Interviewer: What surface does this 75-residue minibinder cover on the LRAT domain-containing protein from Pseudoalteromonas phenolica?

The target: MSQFLITAYIRHSYATDLLRLPEQHPLYRKHACLVVSDLTHKTAAAHGFGFNGYIRESIPRKGKIIYKQPLLLSKNETKIDELYQYLTSRYAPNYSIEHYNCVDHLYFCLKEVGIRSKLLNHFKYANSKWYKQL

The starting binder: KYSDYAVELDDDEWADAQLMENFMRAIKEGMPRDELRRMFRAIQDLDGDDDDDNYDKNDAEFEELMSNDDVSFDQ

Backbone model:
Amino acid sequence: MSQFLITAYIRHSYATDLLRLPEQHPLYRKHACLVVSDLTHKTAAAHGFGFNGYIRESIPRKGKIIYKQPLLLSKNETKIDELYQYLTSRYAPNYSIEHYNCVDHLYFCLKEVGIRSKLLNHFKYANSKWYKQL
Amino acid sequence: KYSDYAVELDDDEWADAQLMENFMRAIKEGMPRDELRRMFRAIQDLDGDDDDDNYDKNDAEFEELMSNDDVSFDQ
Repeated sequence: MSQFLITAYIRHSYATDLLRLPEQHPLYRKHACLVVSDLTHKTAAAHGFGFNGYIRESIPRKGKIIYKQPLLLSKNETKIDELYQYLTSRYAPNYSIEHYNCVDHLYFCLKEVGIRSKLLNHFKYANSKWYKQL
Repeated sequence: KYSDYAVELDDDEWADAQLMENFMRAIKEGMPRDELRRMFRAIQDLDGDDDDDNYDKNDAEFEELMSNDDVSFDQ
């Protein structure tokens, strides 16, 4: 029976440069991803969400990590499998920087399995606040 | 199934995962808030020498958010 660790990351990324966000935008050159680690077998997988939907990512590199927040320490493999099903769902909304970006996808998938992320919530609200001021 | 797409952690990635596991367990065990804050800063690597990589214009709000020891457990 494995012990799992779920961690949310904000990392540096140039992927959204095509969107031409101003430098003051809270998601300017930032990308959120989720790492699910099996501490018993010393393995992990990184999960993201981009312009074309779900992305199986490389584990964030130390020099590119801006923030990270451990969220859950669990032996519940069923919950881990359910989270994976939400993360990879083909029924997720299309990517939208304003309405459904990488932060939103991870936040909502985690919420479906009862996990809250203050880190992701912060960036979700910051993005919403940015557009309300326009 | 998650195990179908997981990769092995290298030594640095494993050490980082262990640091985060220790932090989560420290919260569950009721470690003093000042100690938890120091552990959380160690997780973020915010010792003051990487200011450009860790700086955000919302940094003051984020610092207050990250000082909170309210994280979830499912064990």

Designer: It wraps across the target's strands, with helices resting on side chains and both terminal loops pairing with exposed backbone. All structures and binding outcomes here are computed predictions, not assay results. A variant's mutations carry forward only if it beats the running best.

Interviewer: In which direction does L9→A + D16→E push binding?

Designer: Sharply downward, in the prediction. Alanine keeps the loop's backbone bond to target K42 but loses leucine's packing against target K42, T43 and A44. In helix 1, E16 preserves the salt bridge to target K68, so the lost packing seems the likelier cause.

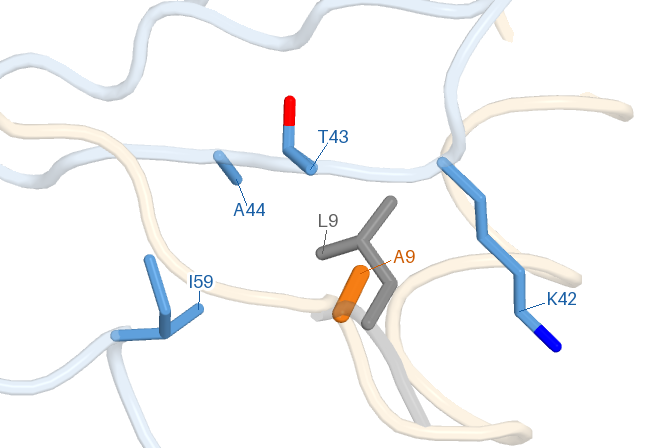
L9→A, with the old side chain gray, the new one orange, and target K42, T43, A44 and I59 blue. In every panel, a dashed line is a polar contact in that particular model; the text goes by what most predictions agree on, which may be fewer bonds.

Interviewer: Say we engineer D70→H + D74→F into the binder. Gain, loss, or no real change?

Designer: No real change is predicted. Both tail positions let go: 70 leaves target K118, and 74 gives up its backbone bond to target L73 and salt bridge to target K79. The contacts don't explain why this costs so little.

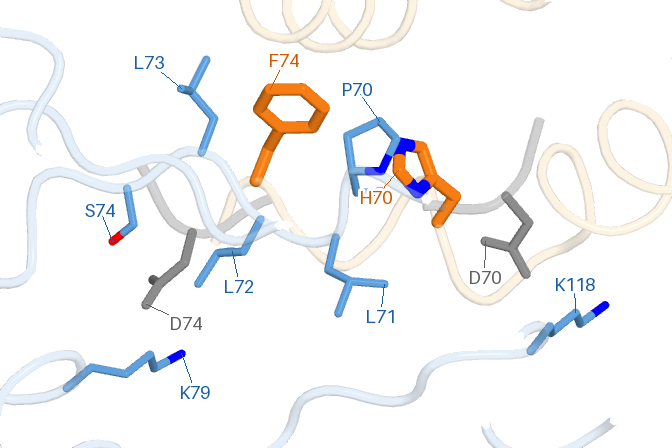
D70→H and D74→F near target L73, S74, K79 and K118.

Interviewer: Would skipping V7→M + F73→I mean missing a better binder?

Designer: No, predicted binding is about the same. Loop position 7 holds target A44 through its backbone, which methionine can do as readily as valine. In the tail, I73 settles against target L73, with no evident net benefit.

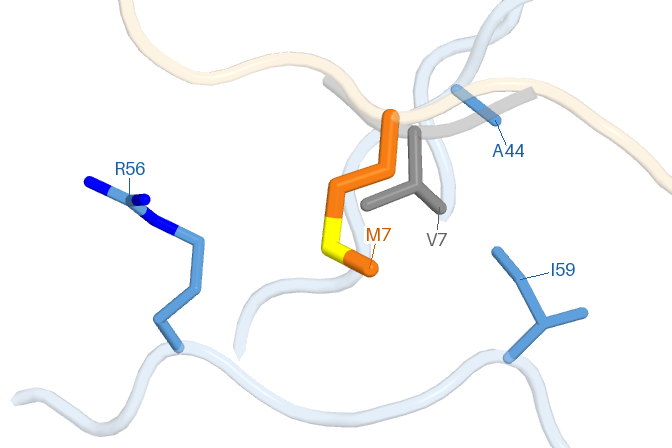
V7→M beside target A44, R56 and I59.

Interviewer: True or false: K1→F + D70→K strengthens binding.

Designer: False; modelled binding is essentially unchanged. The previously free first residue now touches target D81, while position 70 loses target K118, as might be expected when two lysines meet.

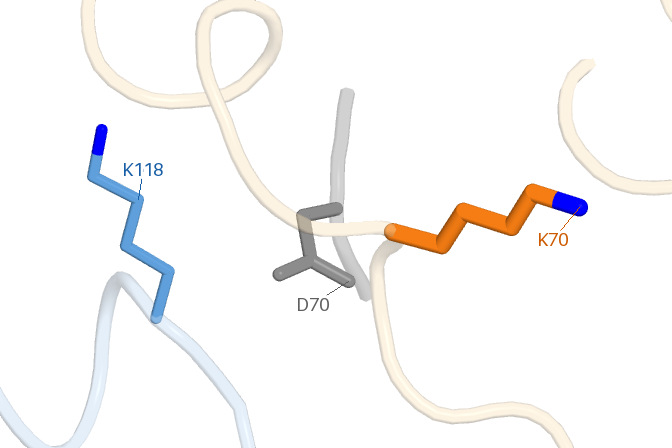
D70→K with target K118.

Interviewer: Which way does N54→Y + D70→S move binding?

Designer: Nowhere; the prediction stays put. Y54 in helix 3 only grazes target I66, and S70 merely brushes target K118, where aspartate rested. D70 appears dispensable in this design.

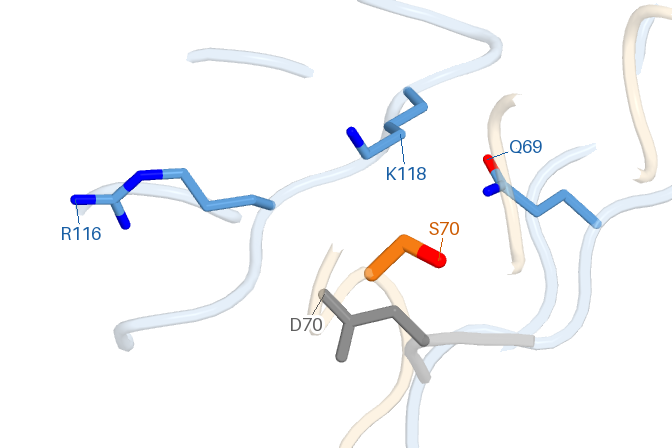
D70→S near target Q69, R116 and K118, with the old binder overlaid on the new pose.

Interviewer: Suppose we introduce A17→F + E21→I. Gain, loss, or neither?

Designer: A predicted loss. In helix 1, A17 hardly reaches the target, whereas phenylalanine meets target V35. I21 keeps target L39, but both it and binder R25 lose target L73. The bulky ring may shift the helix, though either mutation could be responsible.

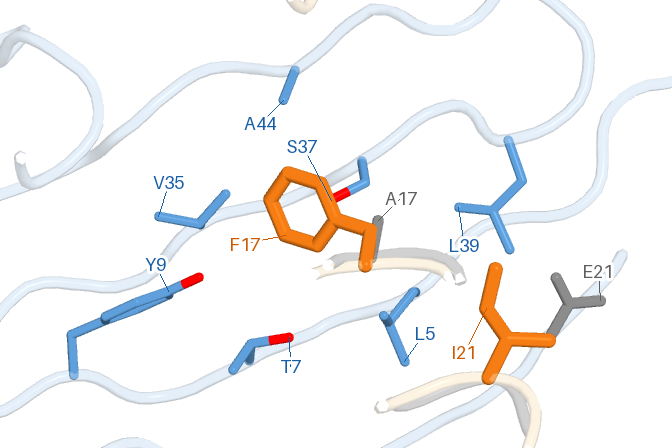
A17→F and E21→I among target L5, V35, S37 and L39.

Interviewer: If I leave M24→F + F62→N off the panel, do I miss an improvement?

Designer: No, it is expected to bind about as well. F24 in helix 1 covers the same stretch as methionine, target P70 through L73, and adds target L5. This largely hydrophobic patch seems to accept either. Position 62 in helix 3 has no lasting contact before or after.

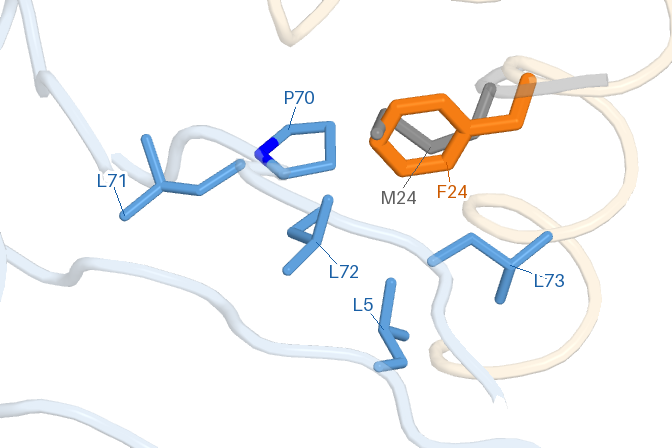
M24→F against target L5 and P70 through L73.

Interviewer: True or false: M20→Q + S72→H strengthens binding.

Designer: True, predicted binding improves, and this becomes the running best. Q20 in helix 1 retains much of methionine's packing and adds hydrogen bonds to target T7 and Y9, whose hydroxyls suit an amide. In the tail, H72 extends serine's backbone pairing with target L71 to L73, lies against target L72, I115 and R116, and bonds to the backbone of that arginine. Either mutation or both may supply the gain.

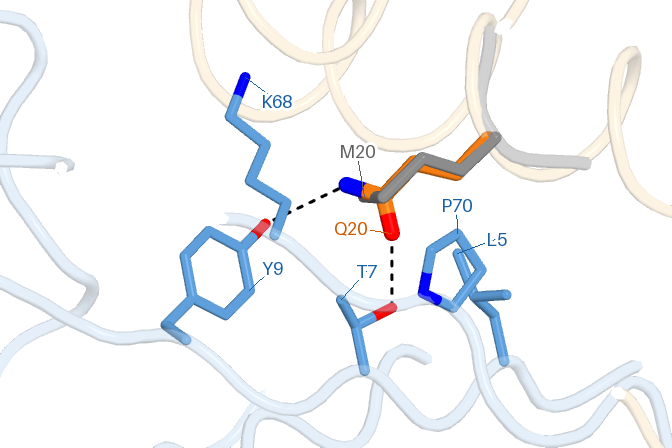
M20→Q with target L5, T7, Y9, K68 and P70.

Interviewer: In which direction does D12→Y + E61→M push binding?

Designer: Upward, by the prediction, so both join the running best. In helix 3, E61 touches only target Y67, while methionine also reaches target L119, F123 and W130. A flexible nonpolar chain plausibly suits that cluster better than a charge. Y12 in helix 1 adds packing against target K62, where aspartate had none, so the credit can't be assigned.

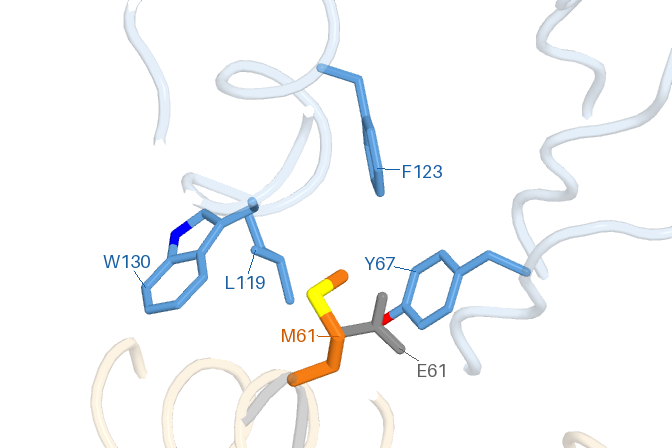
E61→M among target Y67, L119, F123 and W130.

Interviewer: Say we add G48→E + D74→E. Gain, loss, or no real change?

Designer: A loss in computed binding. E74 keeps aspartate's bonds to target L73, S74 and K79, and loop position 48 stays off the target. Elsewhere, binder D70 loses a hydrogen bond to target S117, but the mutated sites offer no clear explanation.

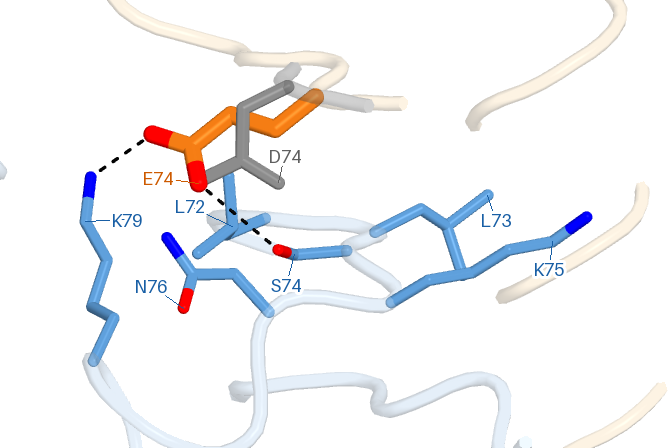
D74→E beside target L72, L73, S74 and K79.

Interviewer: Would dropping F40→Y + D74→E mean missing a better binder?

Designer: No, drop it; predicted binding declines. In helix 2, position 40 trades packing against target Y67 for a hydrogen bond to the backbone of target K68, while binder Q44 loses its own bond there. E74 keeps its salt bridge but not its hydrogen bond to target S74. Both variants with E74 decline, which casts suspicion on it without isolating it.

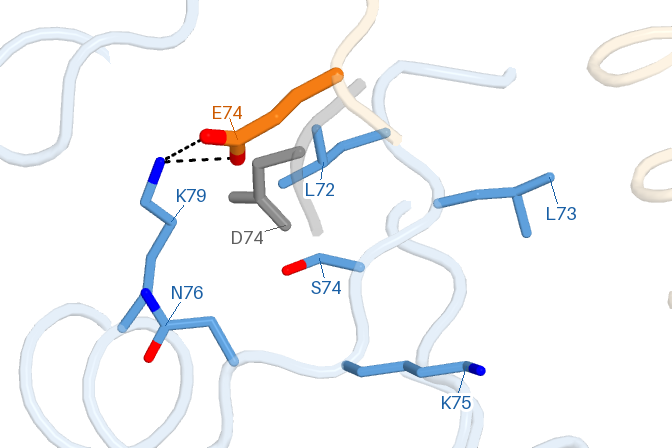
D74→E with target L72 through N76 and K79.

Interviewer: True or false: L9→Q + Q20→W tightens binding.

Designer: False; modelled binding weakens. Q9 keeps leucine's contacts with target K42, T43 and A44, although it is more polar. W20 still lies against target L5 and P70 but lacks the hydrogen bonds to target T7 and Y9. Bulk may be a poor substitute for those bonds.

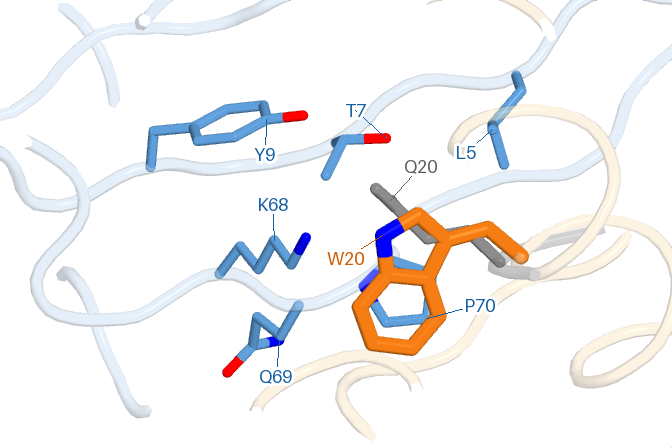
Q20→W near target L5, T7, Y9 and P70.

Interviewer: Where does Y2→E + D16→K take binding?

Designer: Far downward, in the prediction. Y2, in the opening loop, nestles against target F4, V36 and D38 and hydrogen-bonds to nearby backbone. Glutamate exchanges all that for contact with target Y84. K16 turns the salt bridge with target K68 into a meeting of positive charges. Both changes look costly.

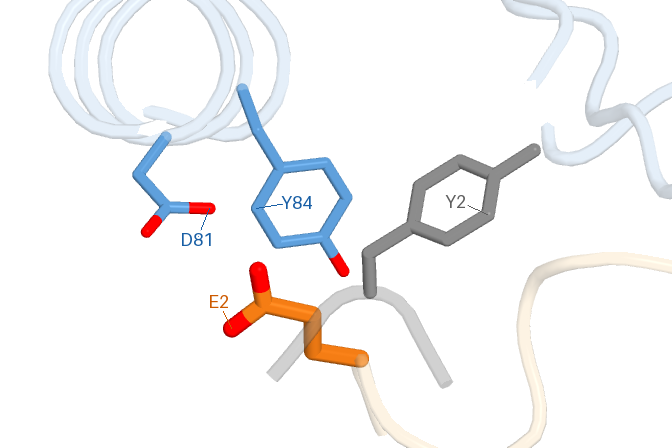
Y2→E near target D81 and Y84, with the old binder overlaid on the new pose.

Interviewer: Suppose we build in Y5→M + Q44→E. Gain, loss, or neither?

Designer: A large predicted loss. Loop residue M5 keeps most of tyrosine's partners but leaves target A45. E44 in helix 2 loses target Y67 and the bond to the backbone of target K68, perhaps because a carboxylate cannot donate a hydrogen bond as an amide can. Binder Y2 also loses part of its network, so the damage may be spread out.

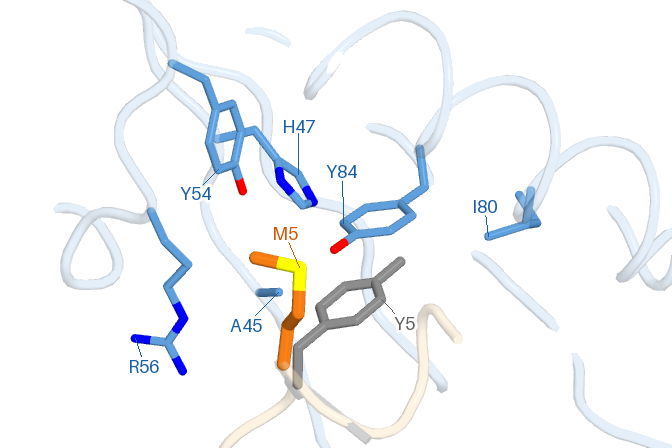
Y5→M among target A45, H47, Y54, R56 and Y84.

Interviewer: If I pass over D70→M + Q75→N, do I miss a stronger binder?

Designer: No, binding is expected to decline. In the running best, D70 hydrogen-bonds to target Q69 and S117 and the backbone of target K118 and L119. Methionine only leans on target K118. The starting design lacks that network, which may explain why it tolerates replacing D70. At the terminus, N75 loses just a glancing contact with target K75.

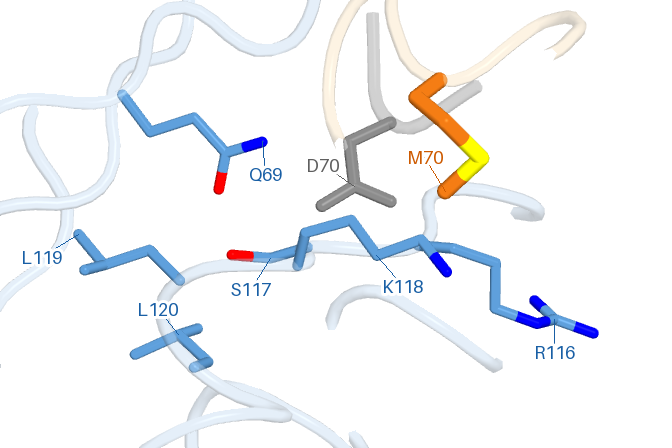
D70→M beside target Q69, S117, K118 and L119.

Interviewer: True or false: Y5→R + A17→R strengthens binding.

Designer: False; predicted binding is essentially unchanged. R17 reaches much farther than alanine, hydrogen-bonding to target Y9 and S37. R5 stays with target R56 but gives up target A45, H47 and Y84. The gains and losses may cancel.

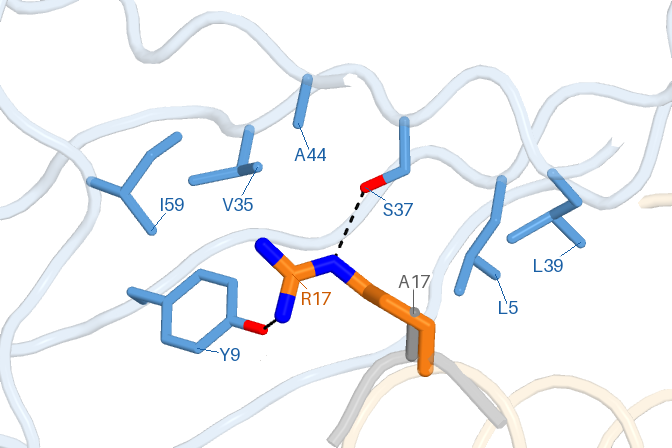
A17→R with target L5, Y9, S37 and L39.

Interviewer: In which direction does Y2→I + D74→I push binding?

Designer: Steeply downward, as modelled. I2 finds packing against target V36, H47, I80 and Y84 but loses tyrosine's hydrogen bonds. I74 loses the salt bridge to target K79 and pairing with target L73. The starting design tolerates a nonpolar residue at 74, which points toward Y2, though the tail may matter more now.

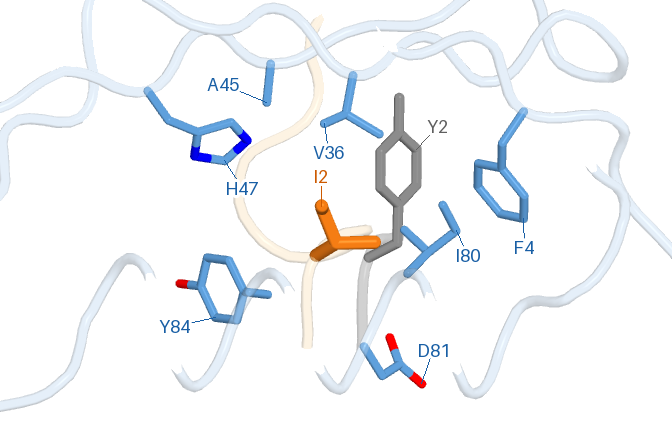
Y2→I among target F4, V36, H47, I80 and Y84.

Interviewer: Say we engineer in K1→G + M61→Y. Gain, loss, or no real change?

Designer: No real change is predicted. Position 1 is only in faint contact either way. Y61 keeps target Y67 but loses target L119, F123 and W130, so methionine's wider reach is apparently not essential.

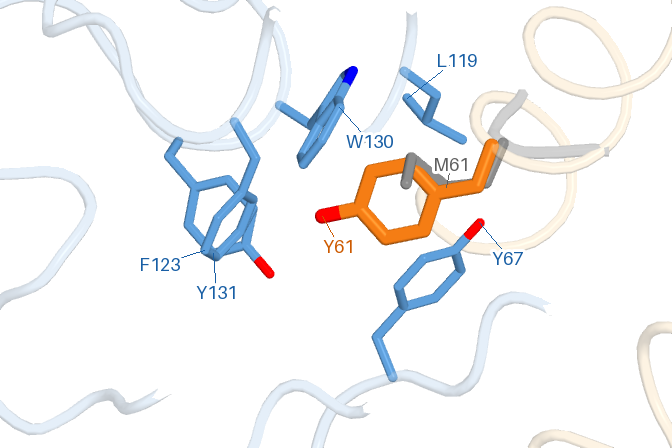
M61→Y near target Y67, L119, F123 and W130.

Interviewer: Which design comes out best overall?

Designer: The one carrying D12→Y + M20→Q + E61→M + S72→H. It is predicted to bind far better than the start, with a confidently modelled interface.

Its sequence: KYSDYAVELDDYEWADAQLQENFMRAIKEGMPRDELRRMFRAIQDLDGDDDDDNYDKNDAMFEELMSNDDVHFDQ

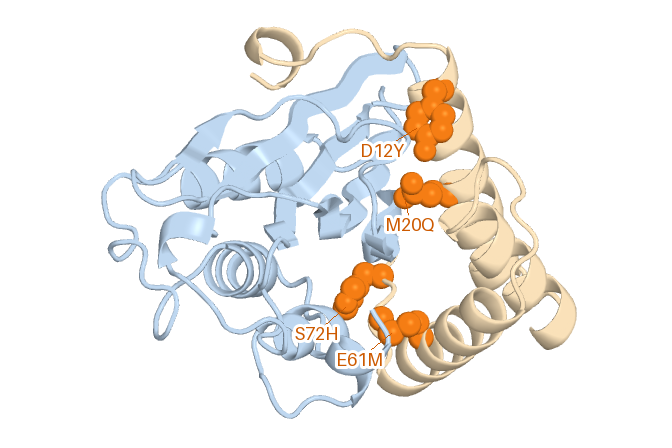
The final complex, with the target pale blue, the binder pale orange, and side chains that differ from the start as orange spheres.

Interviewer: What does this target want from a binder?

Designer: The predictions favor backbone pairing at both ends, with target K42 and A44 on one side and target L71 and L73 on the other. Side-chain preferences are inferences, since the mutations come in pairs.

In the binder's opening loop, the favored choices are tyrosine at 2, for packing and hydrogen bonds together, and leucine at 9. Helix 1 does well with an aromatic at 12, an acid at 16 facing target K68, an amide at 20 for target T7 and Y9, and a large hydrophobe at 24. Binder F40 and Q44 suit target Y67 and K68, and position 61 accepts uncharged methionine or tyrosine. The tail favors histidine at 72, with aspartates at 70 and 74 once its hydrogen-bond network forms.

The predictions argue against a positive charge at 16, shrinking 9, combining bulk at 17 with a hydrophobe at 21, and trading well-placed hydrogen bonds at 2, 20 or 70 for packing alone.